# Changing an antibody Fv against a putative sulfur carrier protein

The target was a putative sulfur carrier protein from the Terrabacteria group, possibly a single domain of it.

Target sequence: MARVLLPSALRPYADGAHELDIEGPTLRDVLDTLRTRSPALERRLRDERGTLRRYVNFYIDGDECRTLDGVDTPLSATTELMIIPAVAGG

Starting Fv, numbered sequentially per chain (H: heavy, L: light; target residues have no prefix): VH: QVQLVQSGAEVKKPGASVKVSCKASGYNILDYFLNWVRQAPRQGLEWMGMIISFFDKPRYAQKFKDRVTMTRDTSTSTVYMELSSLRSEDTAVYYCARGAESVDDDGLDYWGQGTLVTVSS VL: DIVMTQTPLSLSVTPGQPASISCRSSESNERSRKIDPLYWYLHKPGQPPQLLIYLGSNRYSGVPDRFSGSGSGTDFTLKISRVEAEDVGVYYCMQNRQLLYTFGGGTKVEIK

Here is the predicted structure of the unmutated complex.
């Protein structure tokens, strides 16, 4: 299970949880699991086409997923996934 | 606009601690990482660590892990770096720098003015 | 620990001529990256460092197009197509791995 850290703005969609343990061998699988368990949370992370929202960063053990394999990036039981809103350019 | 204003210069003896503050304005510190970088005389830039303000979660360079503490106070929009067990090699200018978390900009985009810390007997 | 090695250590350039600065990482292939999180900074005397290039090749806001970054894996380059007097200072590369940053040793650029 990957440990998913949630920013304060997303915690209401996870019953106030600061973090979740979610099974998934890839980021896509973790997000698909979130869609089943917490659809409102998942809608804040992906658009209606299943594309990652541009202004949300997914740090996989500190590396943002777009510098890796995106949604196909492998995850492990020791993975820390930080979900951090990115500010639109200033 | 975005500003990072640091506390003033300090003179310390070996074995003491120093705590440098970095007050942010013009943005919400919960939206960005704040980093500490130092430069000793005639040396290059050296990253010491950051605080991930969203989670009140520090990350430290291995060299400093046992001596540095980074904290934040959201009520005053201020981040702190405390370095303990000071040595003469810790004499440096210490900078705070904001980590930009934007799809259009990334990196350490705004820097404080620097704080000179002098460690001498 | 990652070591970032810059060459040359210093560079003396006639105004209007090109300059090239190399940065090499001691490690490249941990967790295959499509985009290397590599950055370039200019540190002028009496000023804080300023960001020039992020994520390998993107110019930060307000940075002139005479600055360009390239490279991948372990080898990265900053090029200045025409060096101007305001470009004097020490240039640093920086790599981010797992939100742990490492600066290169710096390259001093001077006008001759």
């Amino acid at each position: 299970m990957a440990r998913v850290l949630l920013p304060s703005a997303l915690r209401p969609y996870a019953d106030g949880a600061h973090e979740l343990d979610i099974e998934g061998p890839t980021l896509r699988d973790v997000l698909d699991t979130l869609r089943t368990r917490s659809p409102a949370l998942e809608r804040r992370l992906r658009d209606e086409r299943g594309t990652l929202r541009r202004y949300v960063n997914f740090y996989i053990d500190g590396d943002e997923c777009r510098t890796l394999d995106g949604v196909d990036t492998p995850l492990s039981a020791t993975t820390e996934l930080m979900i951090i809103p990115a500010v639109a350019g200033g | 606009q975005v500003q990072l204003v640091q506390s003033g210069a300090e003179v310390k003896k070996p074995g003491a601690s120093v705590k440098v503050s970095c007050k942010a304005s013009g943005y919400n510190i919960l939206d960005y990482f704040l980093n500490w970088v130092r430069q000793a005389p005639r040396q290059g830039l050296e990253w010491m660590g950051m605080i991930i303000s969203f989670f009140d979660k520090p990350r430290y360079a291995q060299k400093f892990k046992d001596r540095v503490t980074m904290t934040r106070d959201t009520s005053t929009s201020t981040v702190y770096m405390e370095l303990s067990s000071l040595r003469s090699e810790d004499t440096a200018v210490y900078y705070c720098a904001r980590g930009a978390e934007s799809v259009d900009d990334d990196g350490l985009d705004y820097w404080g003015q620097g704080t000179l810390v002098t460690v001498s007997s | 620990d990652i070591v970032m090695t810059q060459t040359p250590l210093s560079l003396s350039v006639t105004p209007g001529q090109p300059a090239s600065i190399s940065c090499r990482s001691s490690e490249s292939n941990e967790r295959s990256r499509k985009i290397d999180p590599l950055y370039w900074y200019l540190h002028k005397p009496g000023q804080p460092p300023q960001l020039l290039i992020y994520l390998g090749s993107n110019r930060y806001s307000g940075v002139p197009d005479r600055f360009s970054g390239s490279g991948s894996g372990t080898d990265f380059t900053l090029k200045i197509s025409r060096v101007e007097a305001e470009d004097v200072g020490v240039y640093y590369c920086m790599q981010n791995r797992q939100l742990l940053y490492t600066f290169g040793g710096g390259t001093k650029v001077e006008i001759k």

All structures and binding outcomes here were predicted by computer, and none was measured.

## L:R33W and L:L99V

L:R33 in CDR-L1 formed a salt bridge with D63, while L:L99 in CDR-L3 touched Y59 and shared a backbone hydrogen bond with G62. Adding L:R33W and L:L99V was predicted to make binding far weaker, so the parent sequence stayed.

The mutant could not be placed reliably on the target. Tryptophan removed a charge and added bulk, and valine shortened a contacting side chain; either could have been responsible.

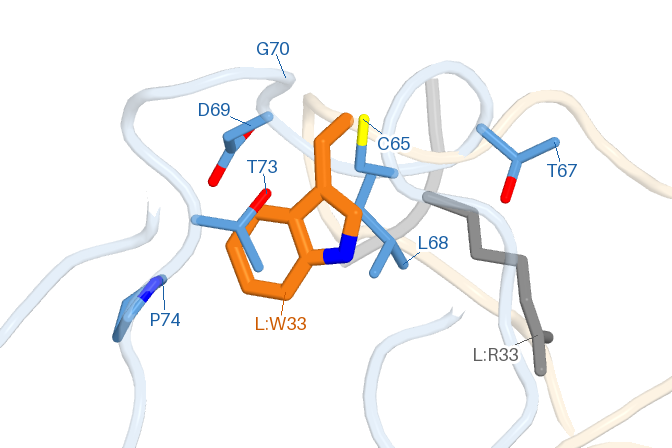
L:R33W overlaid on the parent's pose near T67, L68 and D69, with the old side chain gray, the new one orange and target residues blue. These views use one predicted model apiece and draw its polar contacts as dashes; the discussion ignores those that don't recur across predictions.

## H:V103E, L:K34W and L:I35Y

H:V103 in CDR-H3 rested against R54 and Y55. L:K34 and L:I35 held T67 backbone to backbone, with the lysine also touching L68 and D69. In a phrase, the prediction for these changes was far worse, and they were dropped.

No dependable complex emerged. Neighbouring aromatics may have disturbed the backbone pairing, though the new glutamate could also have contributed.

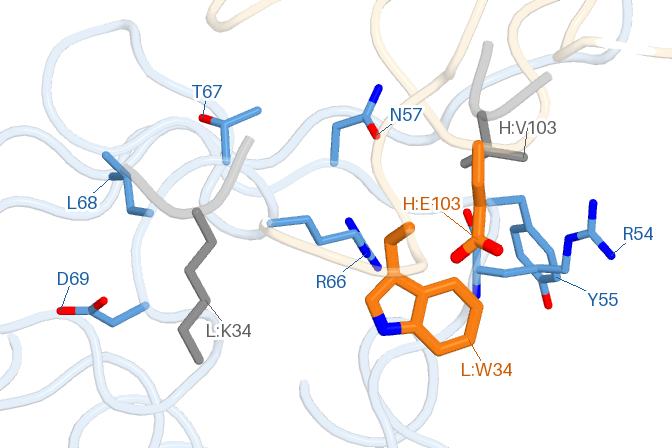
H:V103E and L:K34W with target residues R54, Y55, T67, L68 and D69.

## H:F33P and H:F55R

H:F33 in CDR-H1 lay against Y59 and I84, and H:F55 in CDR-H2 covered L5, L6, M82 and I84. With proline and arginine in their places, the modelled grip loosened greatly, and the parent sequence was retained.

The binding geometry was uncertain. Losing both rings and putting a charge against a hydrophobic patch was a plausible cause.

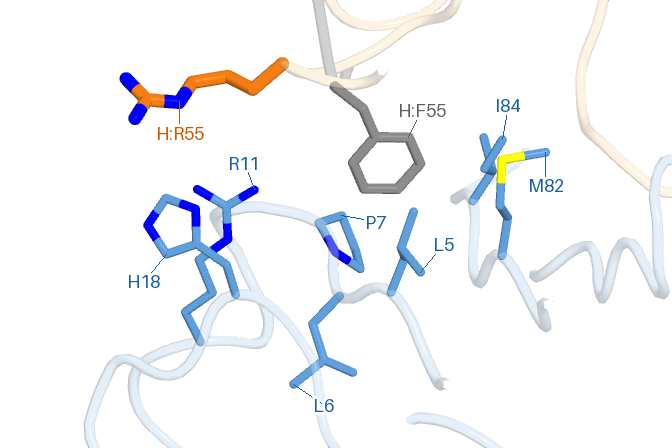
H:F55R superimposed on the parent's pose beside L5, L6, M82 and I84.

## H:D31Y and H:D106R

H:D31 in CDR-H1 touched V87, whereas H:D106 in CDR-H3 had no lasting target contact. Together, these changes yielded a tighter predicted binder, which became the parent sequence.

H:Y31 reached P85 as well as V87, and H:R106 found no steady partner. The H:D104 salt bridge to R54 disappeared, as did L:L99's Y59 contact and G62 hydrogen bond. Aromatic packing against proline may have helped, but so might reducing the negative charge on CDR-H3.

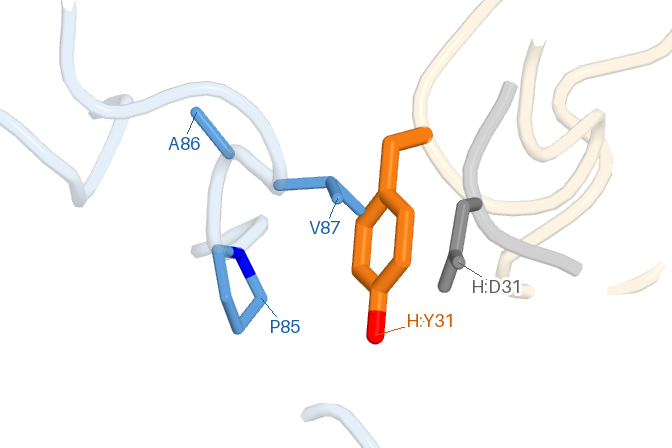
H:D31Y beside P85, A86 and V87.

## H:K57N, L:R31L and L:K34Y

H:K57 in CDR-H2 paired with E80, close to the like-charged R3. L:R31 paired with D61 and touched L68, and L:K34 bonded to the T67 backbone. Replacing all three was expected to weaken binding severely, so the mutant was discarded.

It had no trustworthy bound arrangement. Stripping positive charges from loops facing acidic residues was the likeliest explanation.

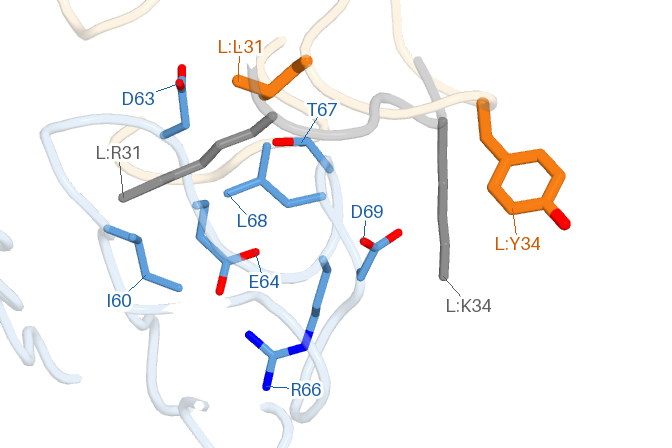
L:K34Y and L:R31L laid onto the parent's pose near I60, D63, T67 and L68.

## H:D104E and H:D105I

Neither of these CDR-H3 aspartates made steady contact with the target. My word for the predicted result was better, and this mutant became the parent sequence.

H:I105 leaned on E64, while H:E104 remained unengaged. The H:E101 backbone gained a hydrogen bond to Y59, and L:R31 switched from D61 to D63 and bonded to the I60 backbone. H:F54 lost I84 and H:V103 lost R66. Exchanging an acid near E64 for a nonpolar side chain probably eased repulsion, although neither change was tested alone.

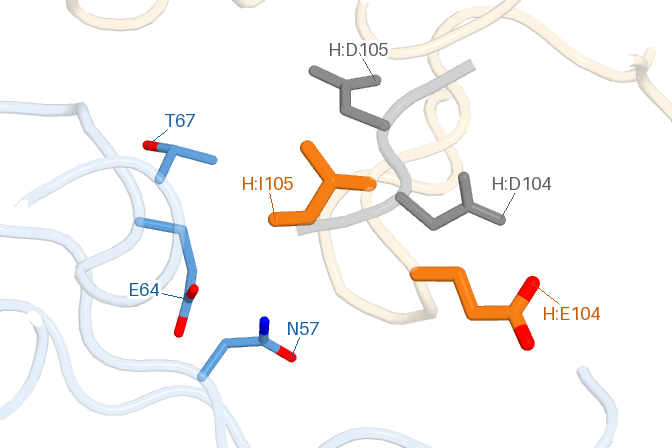
H:D105I and H:D104E with N57, E64 and T67.

## H:F55Y and H:E101N

H:F55 sat on L5, L6, P7, M82 and I84, and H:E101 bonded to Y59 through its backbone. These changes left the computed grip about where it was, and the parent sequence stood.

H:Y55 kept the packing and added hydrogen bonds to the L5 and I83 backbones. H:N101 bonded to N57, Y59 and the backbones of P85 and V87. Contacts lost at H:Y31 and L:L99, or the cost of burying polar groups, may have offset those gains.

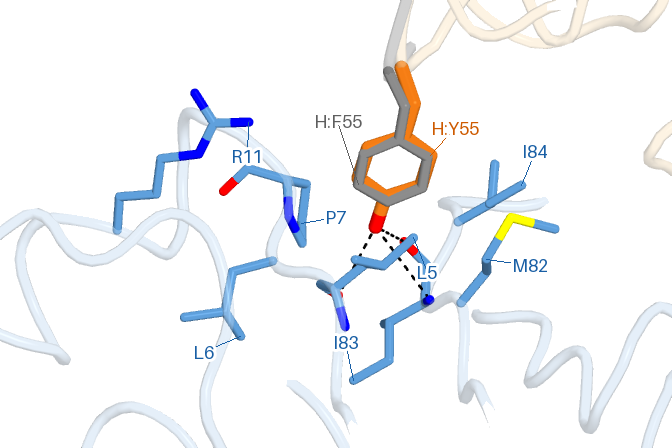
H:F55Y among L5, L6, P7, M82, I83 and I84.

## H:F55Y, H:S102D and H:V103P

H:F55 occupied its hydrophobic patch. H:S102 only grazed N57, Y59, I84 and A86, and H:V103 brushed N57, A86 and V87. This combination gave a looser predicted binder and was set aside.

H:Y55 made its backbone bonds again, but H:D102 had no steady partner, H:P103 hardly reached the target, and H:I105 left E64. An extra acid beside H:E101, in a loop stiffened by proline, may have displaced CDR-H3.

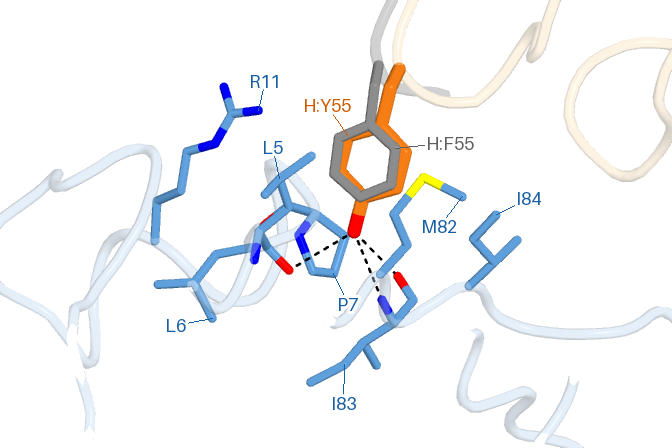
H:F55Y with L5, P7, M82, I83 and I84.

## H:Y31M and H:I105Q

H:Y31 lay along P85, A86 and V87, and H:I105 touched E64. Adding methionine and glutamine was predicted to make binding little different, so neither was kept.

H:M31 held only V87, while H:Q105 still met E64. H:F54 gained A9 and the H:S102 backbone bonded to N57, but H:K57 lost its salt bridge. These shifts may have balanced out, and position H:105 apparently tolerated a neutral polar residue.

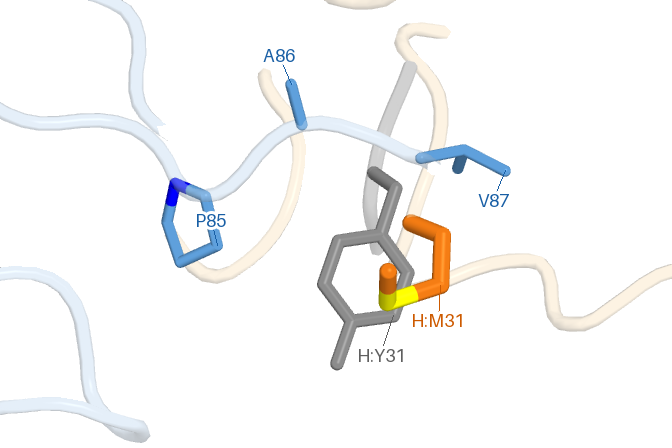
H:Y31M next to P85, A86 and V87.

## H:F33L and H:S102Y

H:F33 pressed on Y59 and I84, both of which H:S102 merely skimmed. The computed verdict was much worse, and the parent sequence remained.

H:L33 had no stable contact. H:Y102 packed against Y55 and hydrogen-bonded to it, and the H:E101 backbone bond moved from Y59 to N57. Leucine probably could not replace the ring's broad surface, though the bulky tyrosine may also have shifted the loop.

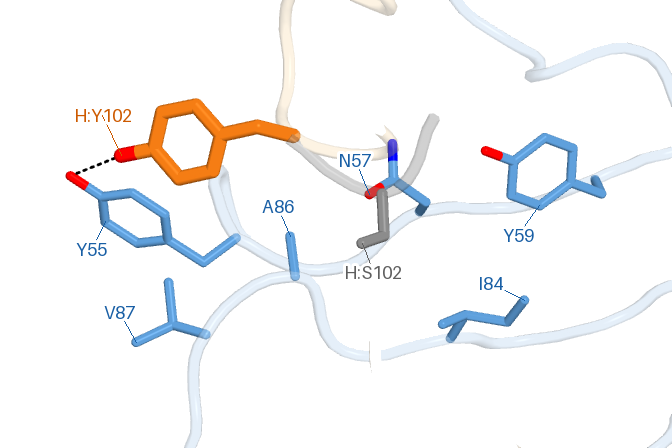
H:S102Y with Y55, N57, Y59 and I84.

## H:F55Y, H:E101N and H:V103P

H:F55 covered the patch around M82, the H:E101 backbone bonded to Y59, and H:V103 made only glancing contact. With all three changed, the predicted grip was essentially the same, and the parent sequence was kept.

H:Y55 and H:N101 made much the same bonds as before, without the one to V87, and H:P103 rested on R54 and Y55. Since H:F55Y with H:E101N had also been neutral, proline seemed to cost little in this setting.

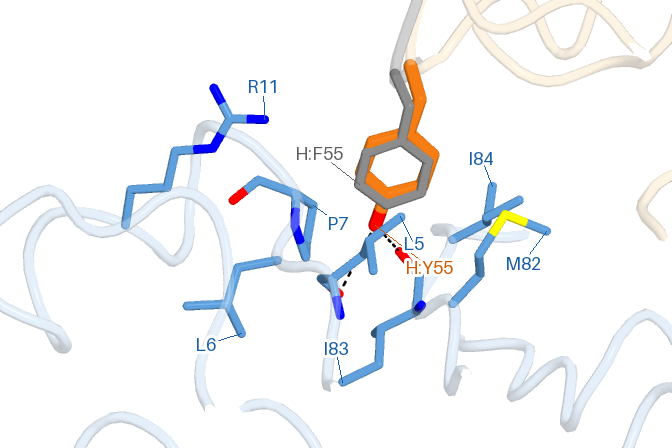
H:F55Y near L5, L6, P7, I83 and I84.

## H:F54L, H:E101N and H:S102D

H:F54 in CDR-H2 touched P7 and P85, H:E101 had its backbone bond to Y59, and H:S102 was scarcely engaged. These changes produced a tighter modelled binder, which became the parent sequence.

H:L54 sat against P7 and I84. H:N101 packed on Y59 and I84 and bonded to N57, Y59 and the P85 and V87 backbones. H:D102 touched V87 and G89, its backbone bonding to N57. H:V103 regained R54 and Y55, while H:Y31 and L:L99 gave up some contact.

H:E101N had appeared in neutral mutants and H:S102D in a worse one, so context seemed to matter. Moving the acid along from H:101 to H:102 may have seated the loop better, but the leucine's share could not be separated.

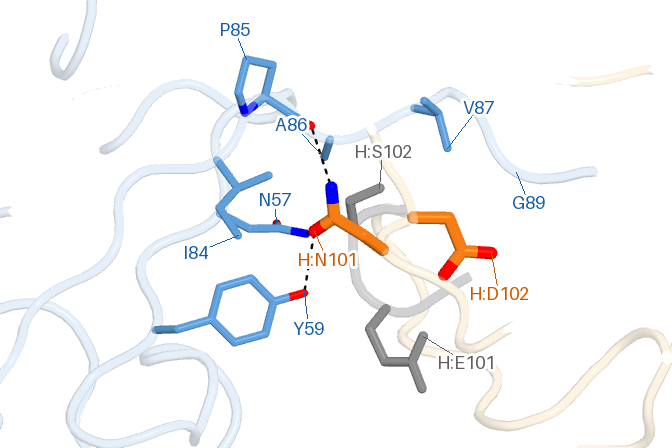
H:E101N and H:S102D with N57, Y59, P85, V87 and G89.

## H:F33M and L:Q98L

H:F33 contacted Y59 and I84, and L:Q98 in CDR-L3 bonded to D63 through its backbone. Adding these changes was expected to leave binding about the same, and they were not carried forward.

H:M33 kept Y59 but lost I84. L:L98 preserved the backbone bond and added contact with D61. Flexible methionine seemed to stand in partly for the ring, perhaps with compensation from the leucine.

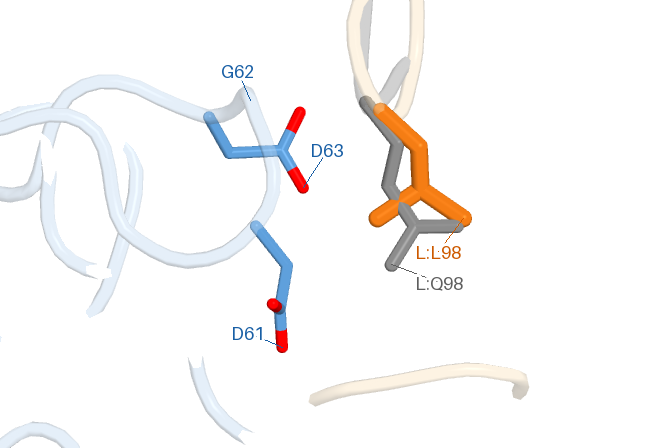
L:Q98L beside D61, G62 and D63.

## H:F33L and H:F55W

Both phenylalanines touched I84, with H:F33 also on Y59 and H:F55 on L5, L6 and M82. The short version of the prediction was far worse, so the parent sequence stayed.

H:W55 retained the packing and bonded to the L6 backbone, but H:L33 hardly reached its partners. H:N101 lost Y59, and H:K57 lost E80. H:F33L had now appeared in two large predicted losses, making it a suspect, although tryptophan's bulk could also have disturbed the fit.

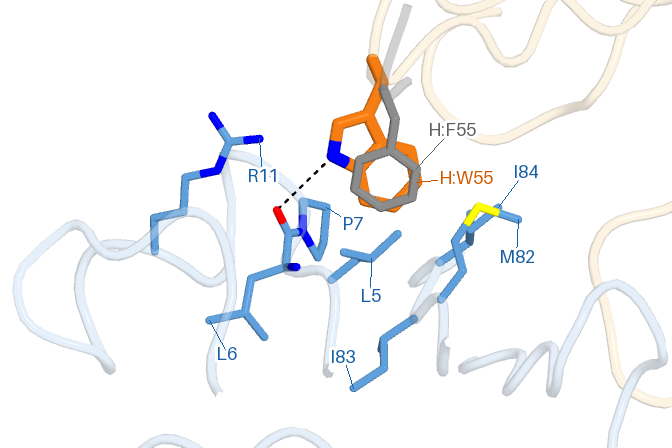
H:F55W among L5, L6, M82 and I84.

## H:F55Q and L:S32F

H:F55 lay on its hydrophobic patch, while L:S32 in CDR-L1 just brushed L68 and D69. With these changes the modelled grip slackened sharply, and the mutant was dropped.

H:Q55 made only faint contact with L5, L6 and M82, whereas L:F32 settled against L68 and D69. The new light-chain packing probably could not make up for leaving that patch poorly covered.

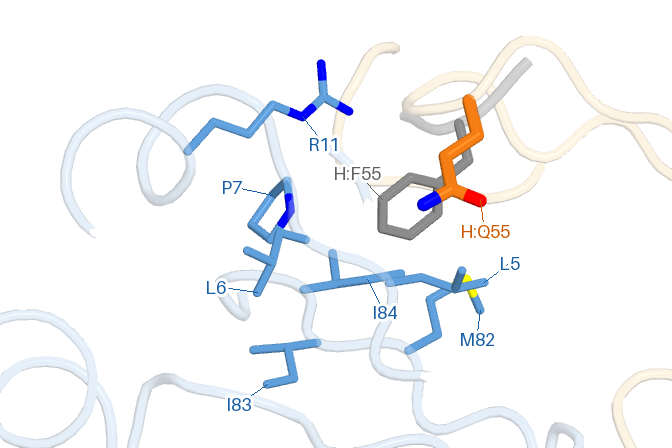
H:F55Q near L5, L6, M82 and I84.

## H:Y32M, H:R106Y and L:R33T

H:Y32 in CDR-H1 touched V87, H:R106 grazed G89 and G90, and L:R33 paired with D63 and touched L68. These changes yielded a binder predicted to be about equivalent to the parent sequence, which was retained.

H:M32 kept V87, H:Y106 rested on G89, and L:T33 kept L68 without the salt bridge. That bridge seemed dispensable here, perhaps because L:R31 also paired with D63.

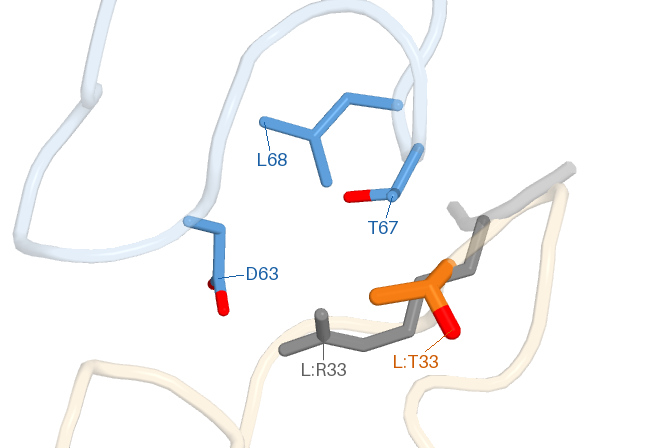
L:R33T with D63, T67 and L68.

## The resulting Fv

The best design was the mutant that added H:F54L, H:E101N and H:S102D to the earlier H:D31Y, H:D106R, H:D104E and H:D105I. It was predicted to bind far better than the starting Fv, with a confidently modelled interface.

Final sequence: VH: QVQLVQSGAEVKKPGASVKVSCKASGYNILYYFLNWVRQAPRQGLEWMGMIISLFDKPRYAQKFKDRVTMTRDTSTSTVYMELSSLRSEDTAVYYCARGANDVEIRGLDYWGQGTLVTVSS VL: DIVMTQTPLSLSVTPGQPASISCRSSESNERSRKIDPLYWYLHKPGQPPQLLIYLGSNRYSGVPDRFSGSGSGTDFTLKISRVEAEDVGVYYCMQNRQLLYTFGGGTKVEIK

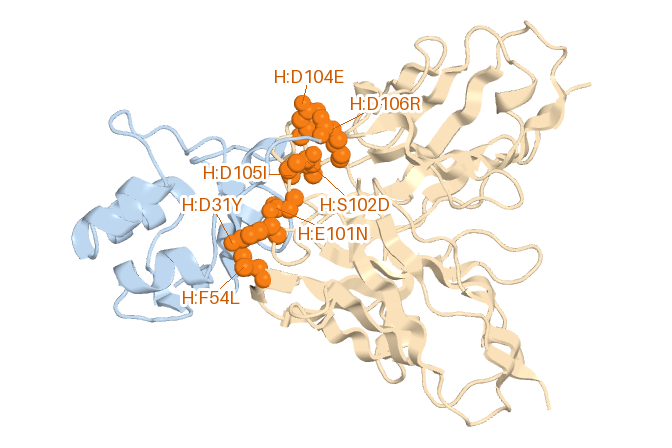
The whole final complex, with the target pale blue, the binder pale orange and side chains that differ from the start as orange spheres.

## What the predictions favored

The predictions favored hydrophobic cover over L5, L6, P7, Y59, M82 and I84, supplied by H:F33, H:I52, H:L54 and H:F55. Tyrosine at H:55 and methionine at H:33 could be tolerated. Nearby, H:Y31 and H:Y32 covered P85 and V87, and methionine appeared acceptable at either position.

In CDR-H3, they favored H:N101 hydrogen-bonding to N57, Y59 and the target backbone, in company with H:D102 and H:L54. A small nonpolar residue at H:103 suited R54 and Y55, and an uncharged one at H:105 suited E64. The best design also kept the positive charges of H:K57 and L:R31 opposite E80 and D63, and the backbone pairing of L:K34 and L:I35 with T67.

They disfavored mutants carrying proline or leucine at H:33; arginine, glutamine or tryptophan at H:55; or aromatics at L:34. Each of those came with other changes, so the individual blame remained an inference. Extra hydrogen bonds alone did not ensure tighter predicted binding, and no mutant with clearly diminished packing at H:33 or H:55 improved on its parent.